# Tuning an antibody Fv against a barstar family protein

The target was a barstar family protein from Actinomycetota, possibly a single domain of it.

Target sequence: MSRPERVPGPLRAVLLAVGAAGCTPRVVSGPASKAEFLDAVAEAFAFPPWFGRNYDALADCLADLSWLPGGRFALVWVGWERLRAADPAAFDVLQEILAAAVTADRLAVYLVDDPPG

Starting Fv: VH: DVQLQESGPSLVKPSQTLSLTCSVTGDSIKFYFISWIRKFPGNRLEYMGYVGYRGRTNYNPSLKSRISITRDTSKNQYYLDLNSVTTEDTATYYCANMSSAYWGQGTLVTVSA VL: DIVLTQSPATLSVTPGNSVSLSCRASQSVSNYLHWYQQKSHESPRLLIKAASILNSGIPSRFSGSGSGTDFTLSINSVETEDFGMYFCQQIFSESQTFGGGTKLEIK

The predicted pose of the binder on its target:
């Protein structure tokens, strides 16, 4: 609730649970680099064109979201292990930014684990 | 609930620095970033700039040579410094959350000899 | 800078009638445009975000439309509490700007 949470897949089950909790899901699927993640989140959350594609700009846009409807969003990160494996330092900074962006009334963050078998 | 309150002098002499404080109280204060906006006597609004929670700043180009926006995370306070003021800087100054859901009450600053 | 031109500058209306306020941008701002209300001696209040999204707590008599360069704020059946200034704001560029405002006053 107040930080990114790991949740079991599959993605479809996560989306149903997010919707039942009253959140609007915004999916980020399998980025393998910092640049890919920034592009994917910008697309998923419709960041304004001035978005500078860097950590500080990401933090500012996630804290704003004034261009989106009211209510709570859920950033649903599928395939997060790809980025952690390819660039662990970027993963750690992104986790820090995402943790700061989670609020009870505006944004939740879920990292989707592959289901067993 | 989040509440924003501007404070500082109501009268500043020309050529001096206008310095204002925005104090933020309420639940989610660590993740707020603050914009400064001013309203001139003719009801014109001007975006001045902001500082994000990670320290990134953005300033209105027309003010960039004179403005500094800073924060003190330990006090949940945000500061506006505007150097070399003239009577044209007379305005009501507001601090606001970037989402525009929370605005301070505003403080009138008069620049006069 | 992106210039936002609001018209009319002043609009006189009898309570109960409906009005539309215009905001025109000097270049496309897509849907990255907000509408604010400011009554005398009050702080601005966000009415409409992203051109057409009614902000939480705002009466449904307010609505917004448009995209690109031409935007409209509509107030269906104006109430006495609606008199005051109305501003548009673009957030398309980081050099954010406001329109010059429309004063809504009792006829």

The site centered on a helix bearing Asp56, Asp60 and Asp64, flanked by loops containing Pro48, Pro49, Trp50, Trp67 and Pro69. Antibody residues are marked VH or VL, and unmarked residues belong to the target. Numbering is sequential along each chain.

All structures here were computed, so every effect on binding is a prediction, not a measurement. Each variant was built from and compared with the working design, the best one up to that point.

## 1. VL position 50

The first variant had proline in place of VL Ala50, a CDR-L2 residue resting against Trp67. With proline there, the target was predicted to be engaged worse than by the starting design. The proline touched Pro69 instead, and VH Ser99 and VL Lys49 lost hydrogen bonds to the target backbone. Its rigid ring may have shifted the fit.

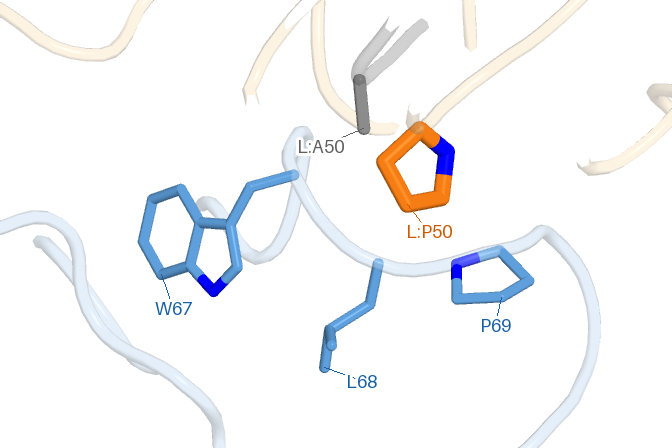
Proline in place of VL Ala50 near Trp67, Leu68 and Pro69, with the old side chain gray, the new one orange and target residues blue. The close-ups each come from a single predicted structure, whose polar contacts are dashed; some don't hold up in repeat predictions, and the text doesn't count them.

## 2. VL positions 34 and 50

Tyrosine replaced VL His34, which hydrogen-bonded to Ser66, and valine replaced VL Ala50 beside Trp67. Our model estimated that the pair greatly diminished binding. No reliable complex emerged. Both side chains grew, so crowding was a plausible cause.

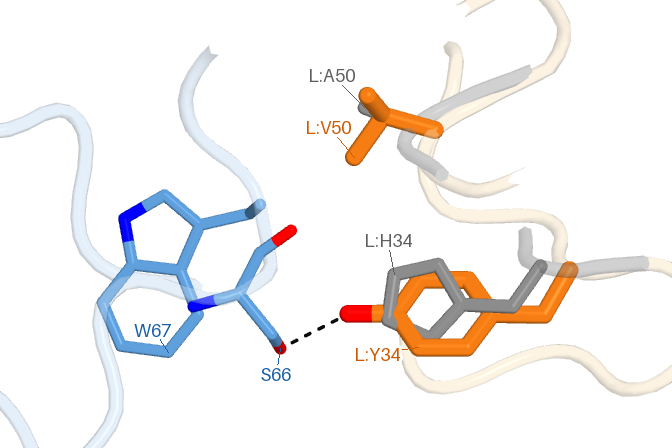
Tyrosine in place of VL His34 and valine in place of VL Ala50, with Ser66 and Trp67.

## 3. VH position 53

Glutamine went in place of VH Tyr53, which lay against Ala59 and Ala100 from CDR-H2. The predicted affinity exceeded that of the starting design, and this variant became the working design. A backbone hydrogen bond formed from VH Gln53 to Asp60, VH Phe33 shifted from Ala63 to Asp60, and VH Arg56 reached Ala57. Shedding the ring perhaps let the loop settle against the helix.

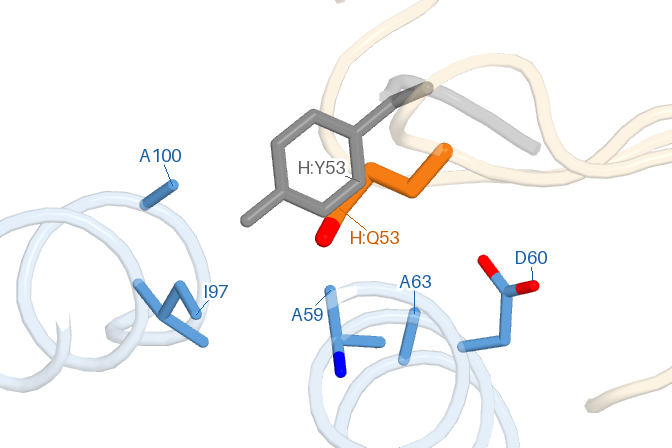
Glutamine in place of VH Tyr53, with Ala59, Asp60 and Ala100.

## 4. VL positions 32 and 92

Glutamate replaced VL Tyr32, which hydrogen-bonded to the backbone of Ala46 and Phe47 and nestled against Phe47, Pro48, Pro49 and Trp67. Glutamine replaced VL Phe92, a neighbor of Pro49. With these in place, modeled engagement was far worse, and the Fv could not be placed with confidence. Aromatic rings pair well with prolines, and polar side chains probably covered this patch poorly.

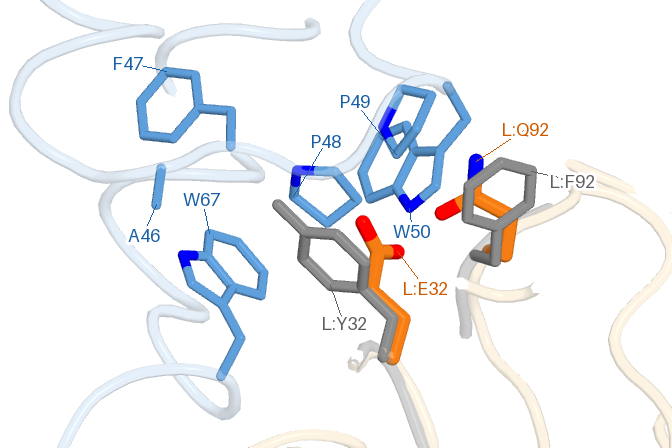
Glutamate in place of VL Tyr32 and glutamine in place of VL Phe92, overlaid on the earlier pose near Pro48, Pro49 and Trp67.

## 5. VH positions 31 and 54

This variant had tyrosine in place of VH Phe31, then touching Met1, and glutamine in place of VH Arg54, which formed a salt bridge with Asp56 and lay along Ala59 and Ile97. Our model estimated that binding fell sharply, and it found no dependable pose. Losing the salt bridge was a likely cause, though neither replacement was tested alone.

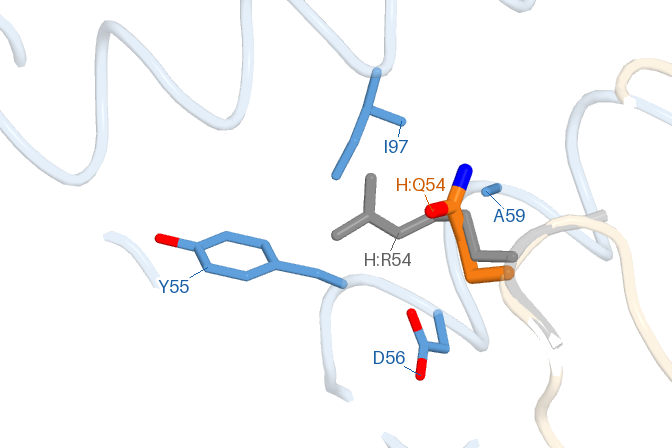
Glutamine in place of VH Arg54, with Asp56, Ala59 and Ile97.

## 6. VL positions 53 and 94

Valine replaced VL Ile53, which touched Leu68 and Pro69, and glutamine replaced VL Glu94, which rested on Trp50. The predicted affinity trailed far behind that of the working design. Valine kept only Pro69, while glutamine still met Trp50. VL Lys49 slipped off Pro69, and VH Phe33 moved from Asp60 back to Ala63. These modest shifts did not explain so large a drop.

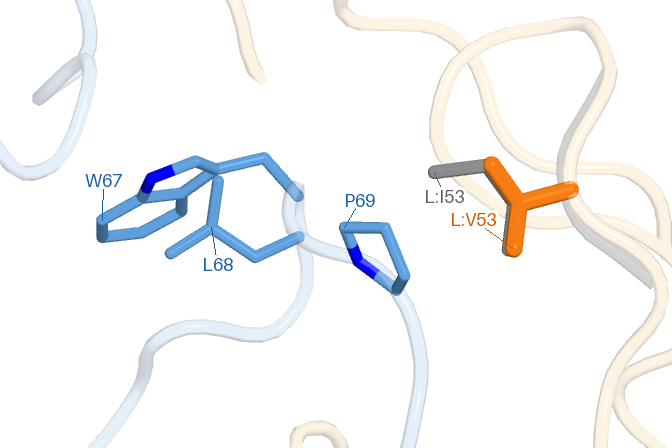
Valine in place of VL Ile53, with Trp67, Leu68 and Pro69.

## 7. VH position 33 and VL position 50

Tyrosine went in place of VH Phe33, which sat against Asp60 and Asp64, and arginine in place of VL Ala50 beside Trp67. The target was predicted to be engaged far worse, with no trustworthy arrangement of the complex. Together with the proline and valine variants, this suggested little room at VL position 50, although the tyrosine may also have contributed.

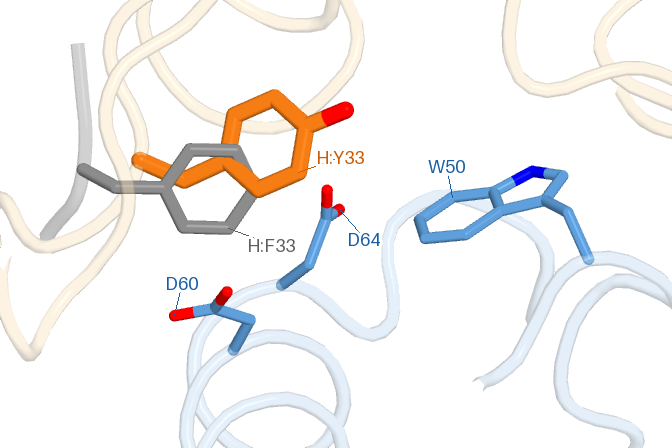
Tyrosine in place of VH Phe33, with Trp50, Asp60 and Asp64.

## 8. VH positions 53 and 54

Tyrosine returned in place of VH Gln53, whose backbone bonded to Asp60, and aspartate replaced VH Arg54, the partner of Asp56. Our model estimated that this greatly diminished binding, and no credible pose remained. The starting design had accommodated that tyrosine, which pointed to the aspartate. Its negative charge would be expected to repel Asp56.

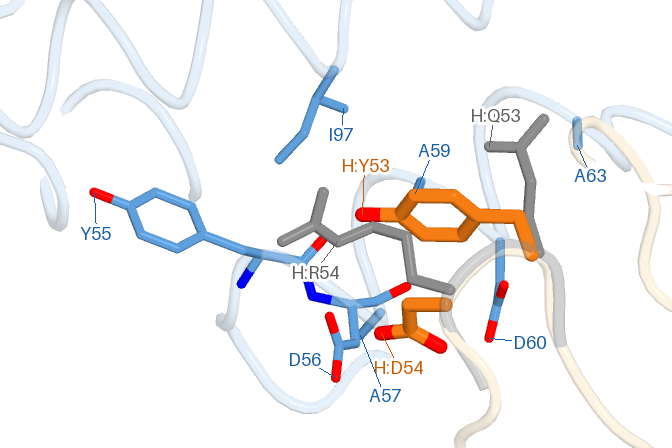
Tyrosine in place of VH Gln53 and aspartate in place of VH Arg54, overlaid on the earlier pose near Asp56, Ala59 and Asp60.

## 9. VH position 54 and VL position 49

Phenylalanine replaced VH Arg54 opposite Asp56. Glycine replaced VL Lys49, a framework residue that hydrogen-bonded to the Leu68 backbone and touched Pro69, near the like-charged Arg106. The computed affinity fell far short of the working design's, and the binding mode was uncertain. Removing both a salt bridge and a hydrogen bond presumably outweighed any relief from repulsion.

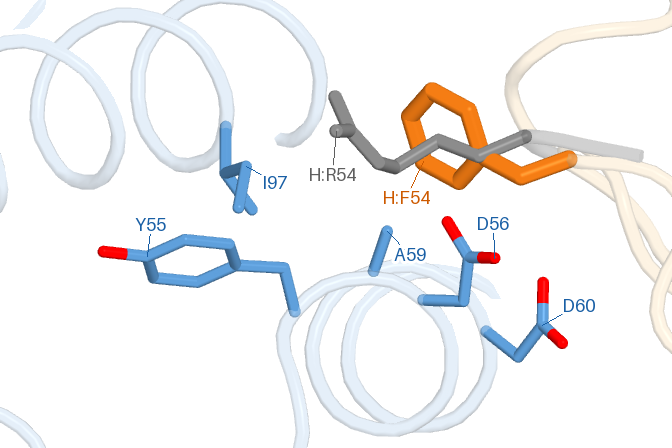
Phenylalanine in place of VH Arg54, with Asp56, Ala59 and Ile97.

## 10. VH positions 33 and 56

Leucine went in place of VH Phe33, against Asp60 and Asp64, and lysine in place of VH Arg56, which touched Asp56 and Ala57 and formed a salt bridge with Asp60. With both in place, the target was predicted to be engaged better, making this the working design.

Leucine met Asp60 and Ala63, while lysine kept only Asp56. VH Ser99 lost its hydrogen bond to Ala63, but VH Gln53 gained contact with Ala63, VH Arg54 with Tyr55, and VH Met98 with Asp64. The smaller pair may have allowed a closer approach to the helix.

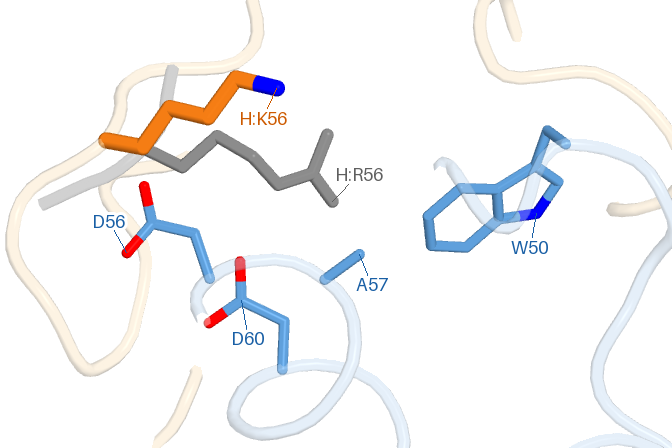
Lysine in place of VH Arg56, with Asp56, Ala57 and Asp60.

## 11. VH position 54 and VL position 91

Lysine replaced VH Arg54, still paired with Asp56 and touching Tyr55, Ala59 and Ile97. Leucine replaced VL Ile91, which leaned on Trp67 and hydrogen-bonded through its backbone to Trp50. Our model estimated a steep loss of binding and gave no reliable structure. Charge was conserved, so the shape of arginine, of isoleucine or of both probably mattered.

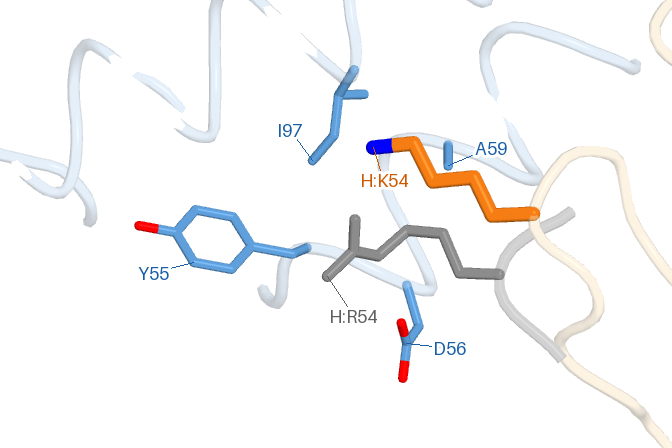
Lysine in place of VH Arg54, overlaid on the earlier pose near Tyr55, Asp56, Ala59 and Ile97.

## 12. VH position 98 and VL position 93

This variant had arginine in place of VH Met98, which touched Asp64 from CDR-H3, and leucine in place of VL Ser93, which only grazed Trp50. Its predicted affinity exceeded that of the working design, and both replacements were carried forward.

Arginine formed a salt bridge with Asp64, while leucine remained peripheral. Further salt bridges joined VH Lys30 to Asp105 and VH Lys56 to Asp60, and VH Leu33 reached Asp64, although VL Ile91 lost its bond to Trp50. Better charge pairing was the likeliest explanation, but the arginine was not tested alone.

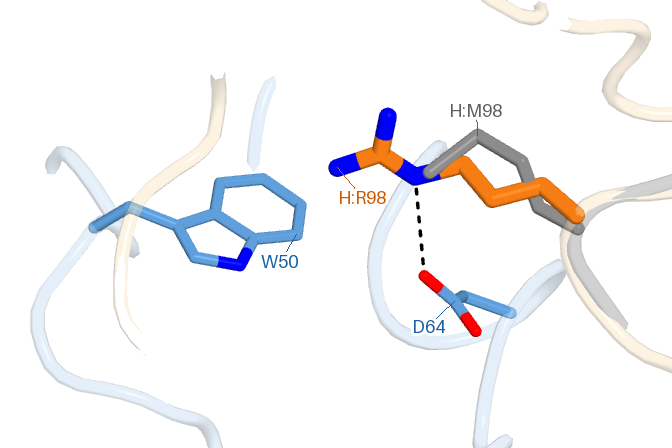
Arginine in place of VH Met98, with Trp50 and Asp64.

## 13. VH position 50 and VL position 91

Serine replaced VH Tyr50, which hydrogen-bonded to Asp60, and valine replaced VL Ile91 against Trp67. With these in place, modeled engagement was worse. Serine made no stable contact, apparently being too short. Valine regained the backbone bond to Trp50 but left Trp67. The links from VH Lys30 to Asp105, VH Ser99 to Asp64 and VL His34 to Ser66 also disappeared.

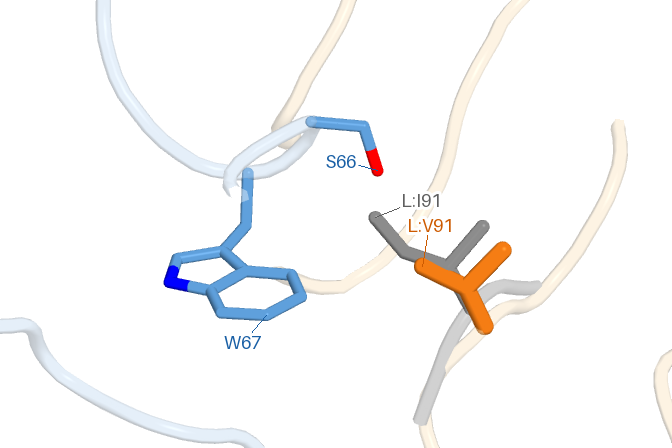
Valine in place of VL Ile91, with Ser66 and Trp67.

## 14. VL positions 53 and 91

Valine went in place of VL Ile53, beside Pro69, and alanine in place of VL Ile91, beside Trp67. Our model estimated that the pair diminished binding. Valine held on to Pro69, but alanine merely brushed Pro48 and Trp50. VH Phe31 gained Thr103, while VH Lys30, VH Leu33 and VL His34 each lost contacts. Shortening VL position 91 again seemed to leave Trp67 less well covered.

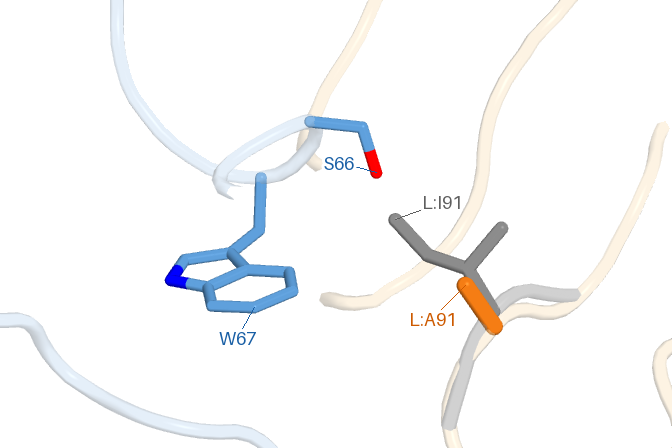
Alanine in place of VL Ile91, with Ser66 and Trp67.

## 15. VH position 30 and VL position 32

Tyrosine replaced VH Lys30, which touched Thr103 and paired with Asp105. Alanine replaced VL Tyr32, which bonded to the Ala46 backbone and lay against Pro48, Pro49 and Trp67. The predicted affinity trailed far behind that of the working design. The new tyrosine scarcely reached Ala100, and alanine held no steady contact. VH Ser99, VL His34 and VL Ala50 also lost interactions, suggesting a broad loosening.

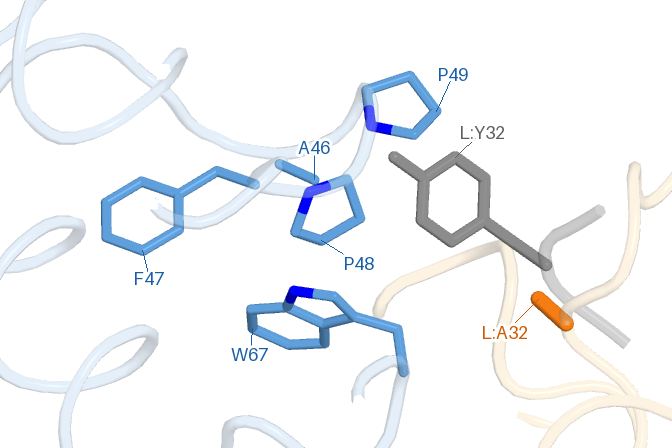
Alanine in place of VL Tyr32, with Ala46, Pro48, Pro49 and Trp67.

## 16. VL position 32

Isoleucine alone went in place of VL Tyr32, the residue spanning Ala46, Pro48, Pro49 and Trp67. The target was predicted to be engaged far worse. Isoleucine touched only Pro48. VH Ser99 gained Ser66 but lost its bond to Asp64, and VH Lys30 and VH Leu33 lost Asp105 and Asp64, respectively. Hydrophobicity alone seemed a poor substitute for tyrosine's broad ring and hydroxyl.

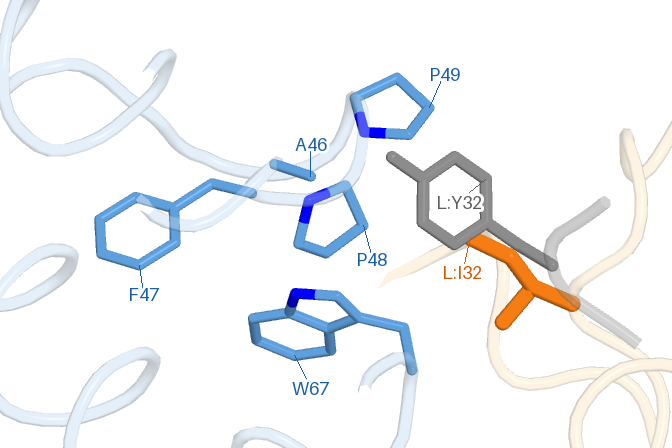
Isoleucine in place of VL Tyr32, with Ala46, Pro48, Pro49 and Trp67.

## What the predictions favor

Variant 12 was the best overall, with a confidently modeled interface and predicted binding far better than the starting design's. It carried VH Leu33, VH Gln53, VH Lys56, VH Arg98 and VL Leu93.

Final Fv: VH: DVQLQESGPSLVKPSQTLSLTCSVTGDSIKFYLISWIRKFPGNRLEYMGYVGQRGKTNYNPSLKSRISITRDTSKNQYYLDLNSVTTEDTATYYCANRSSAYWGQGTLVTVSA VL: DIVLTQSPATLSVTPGNSVSLSCRASQSVSNYLHWYQQKSHESPRLLIKAASILNSGIPSRFSGSGSGTDFTLSINSVETEDFGMYFCQQIFLESQTFGGGTKLEIK

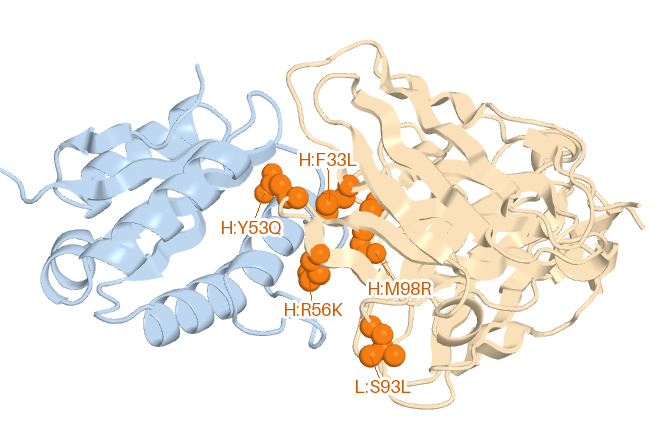
The final complex, with the target pale blue, the Fv pale orange and side chains that differ from the start as orange spheres.

Against the target's aspartates, the predictions favored positive charge: VH Arg54 at Asp56, VH Lys56 at Asp60, VH Arg98 at Asp64 and VH Lys30 at Asp105. They also favored keeping VH Tyr50 to hydrogen-bond with Asp60, alongside nonaromatic residues at VH positions 33 and 53.

Against the proline- and tryptophan-rich loops, they favored a close fit: the ring and hydroxyl of VL Tyr32, the small VL Ala50, and isoleucines at VL positions 53 and 91.

The clearest changes to avoid were removing VL Tyr32, putting proline at VL position 50 and placing an acid opposite Asp56. More tentatively, since the evidence came from paired replacements, the predictions argued against any other substitute for VH Arg54, added bulk at VL position 50 and trimming of those isoleucines.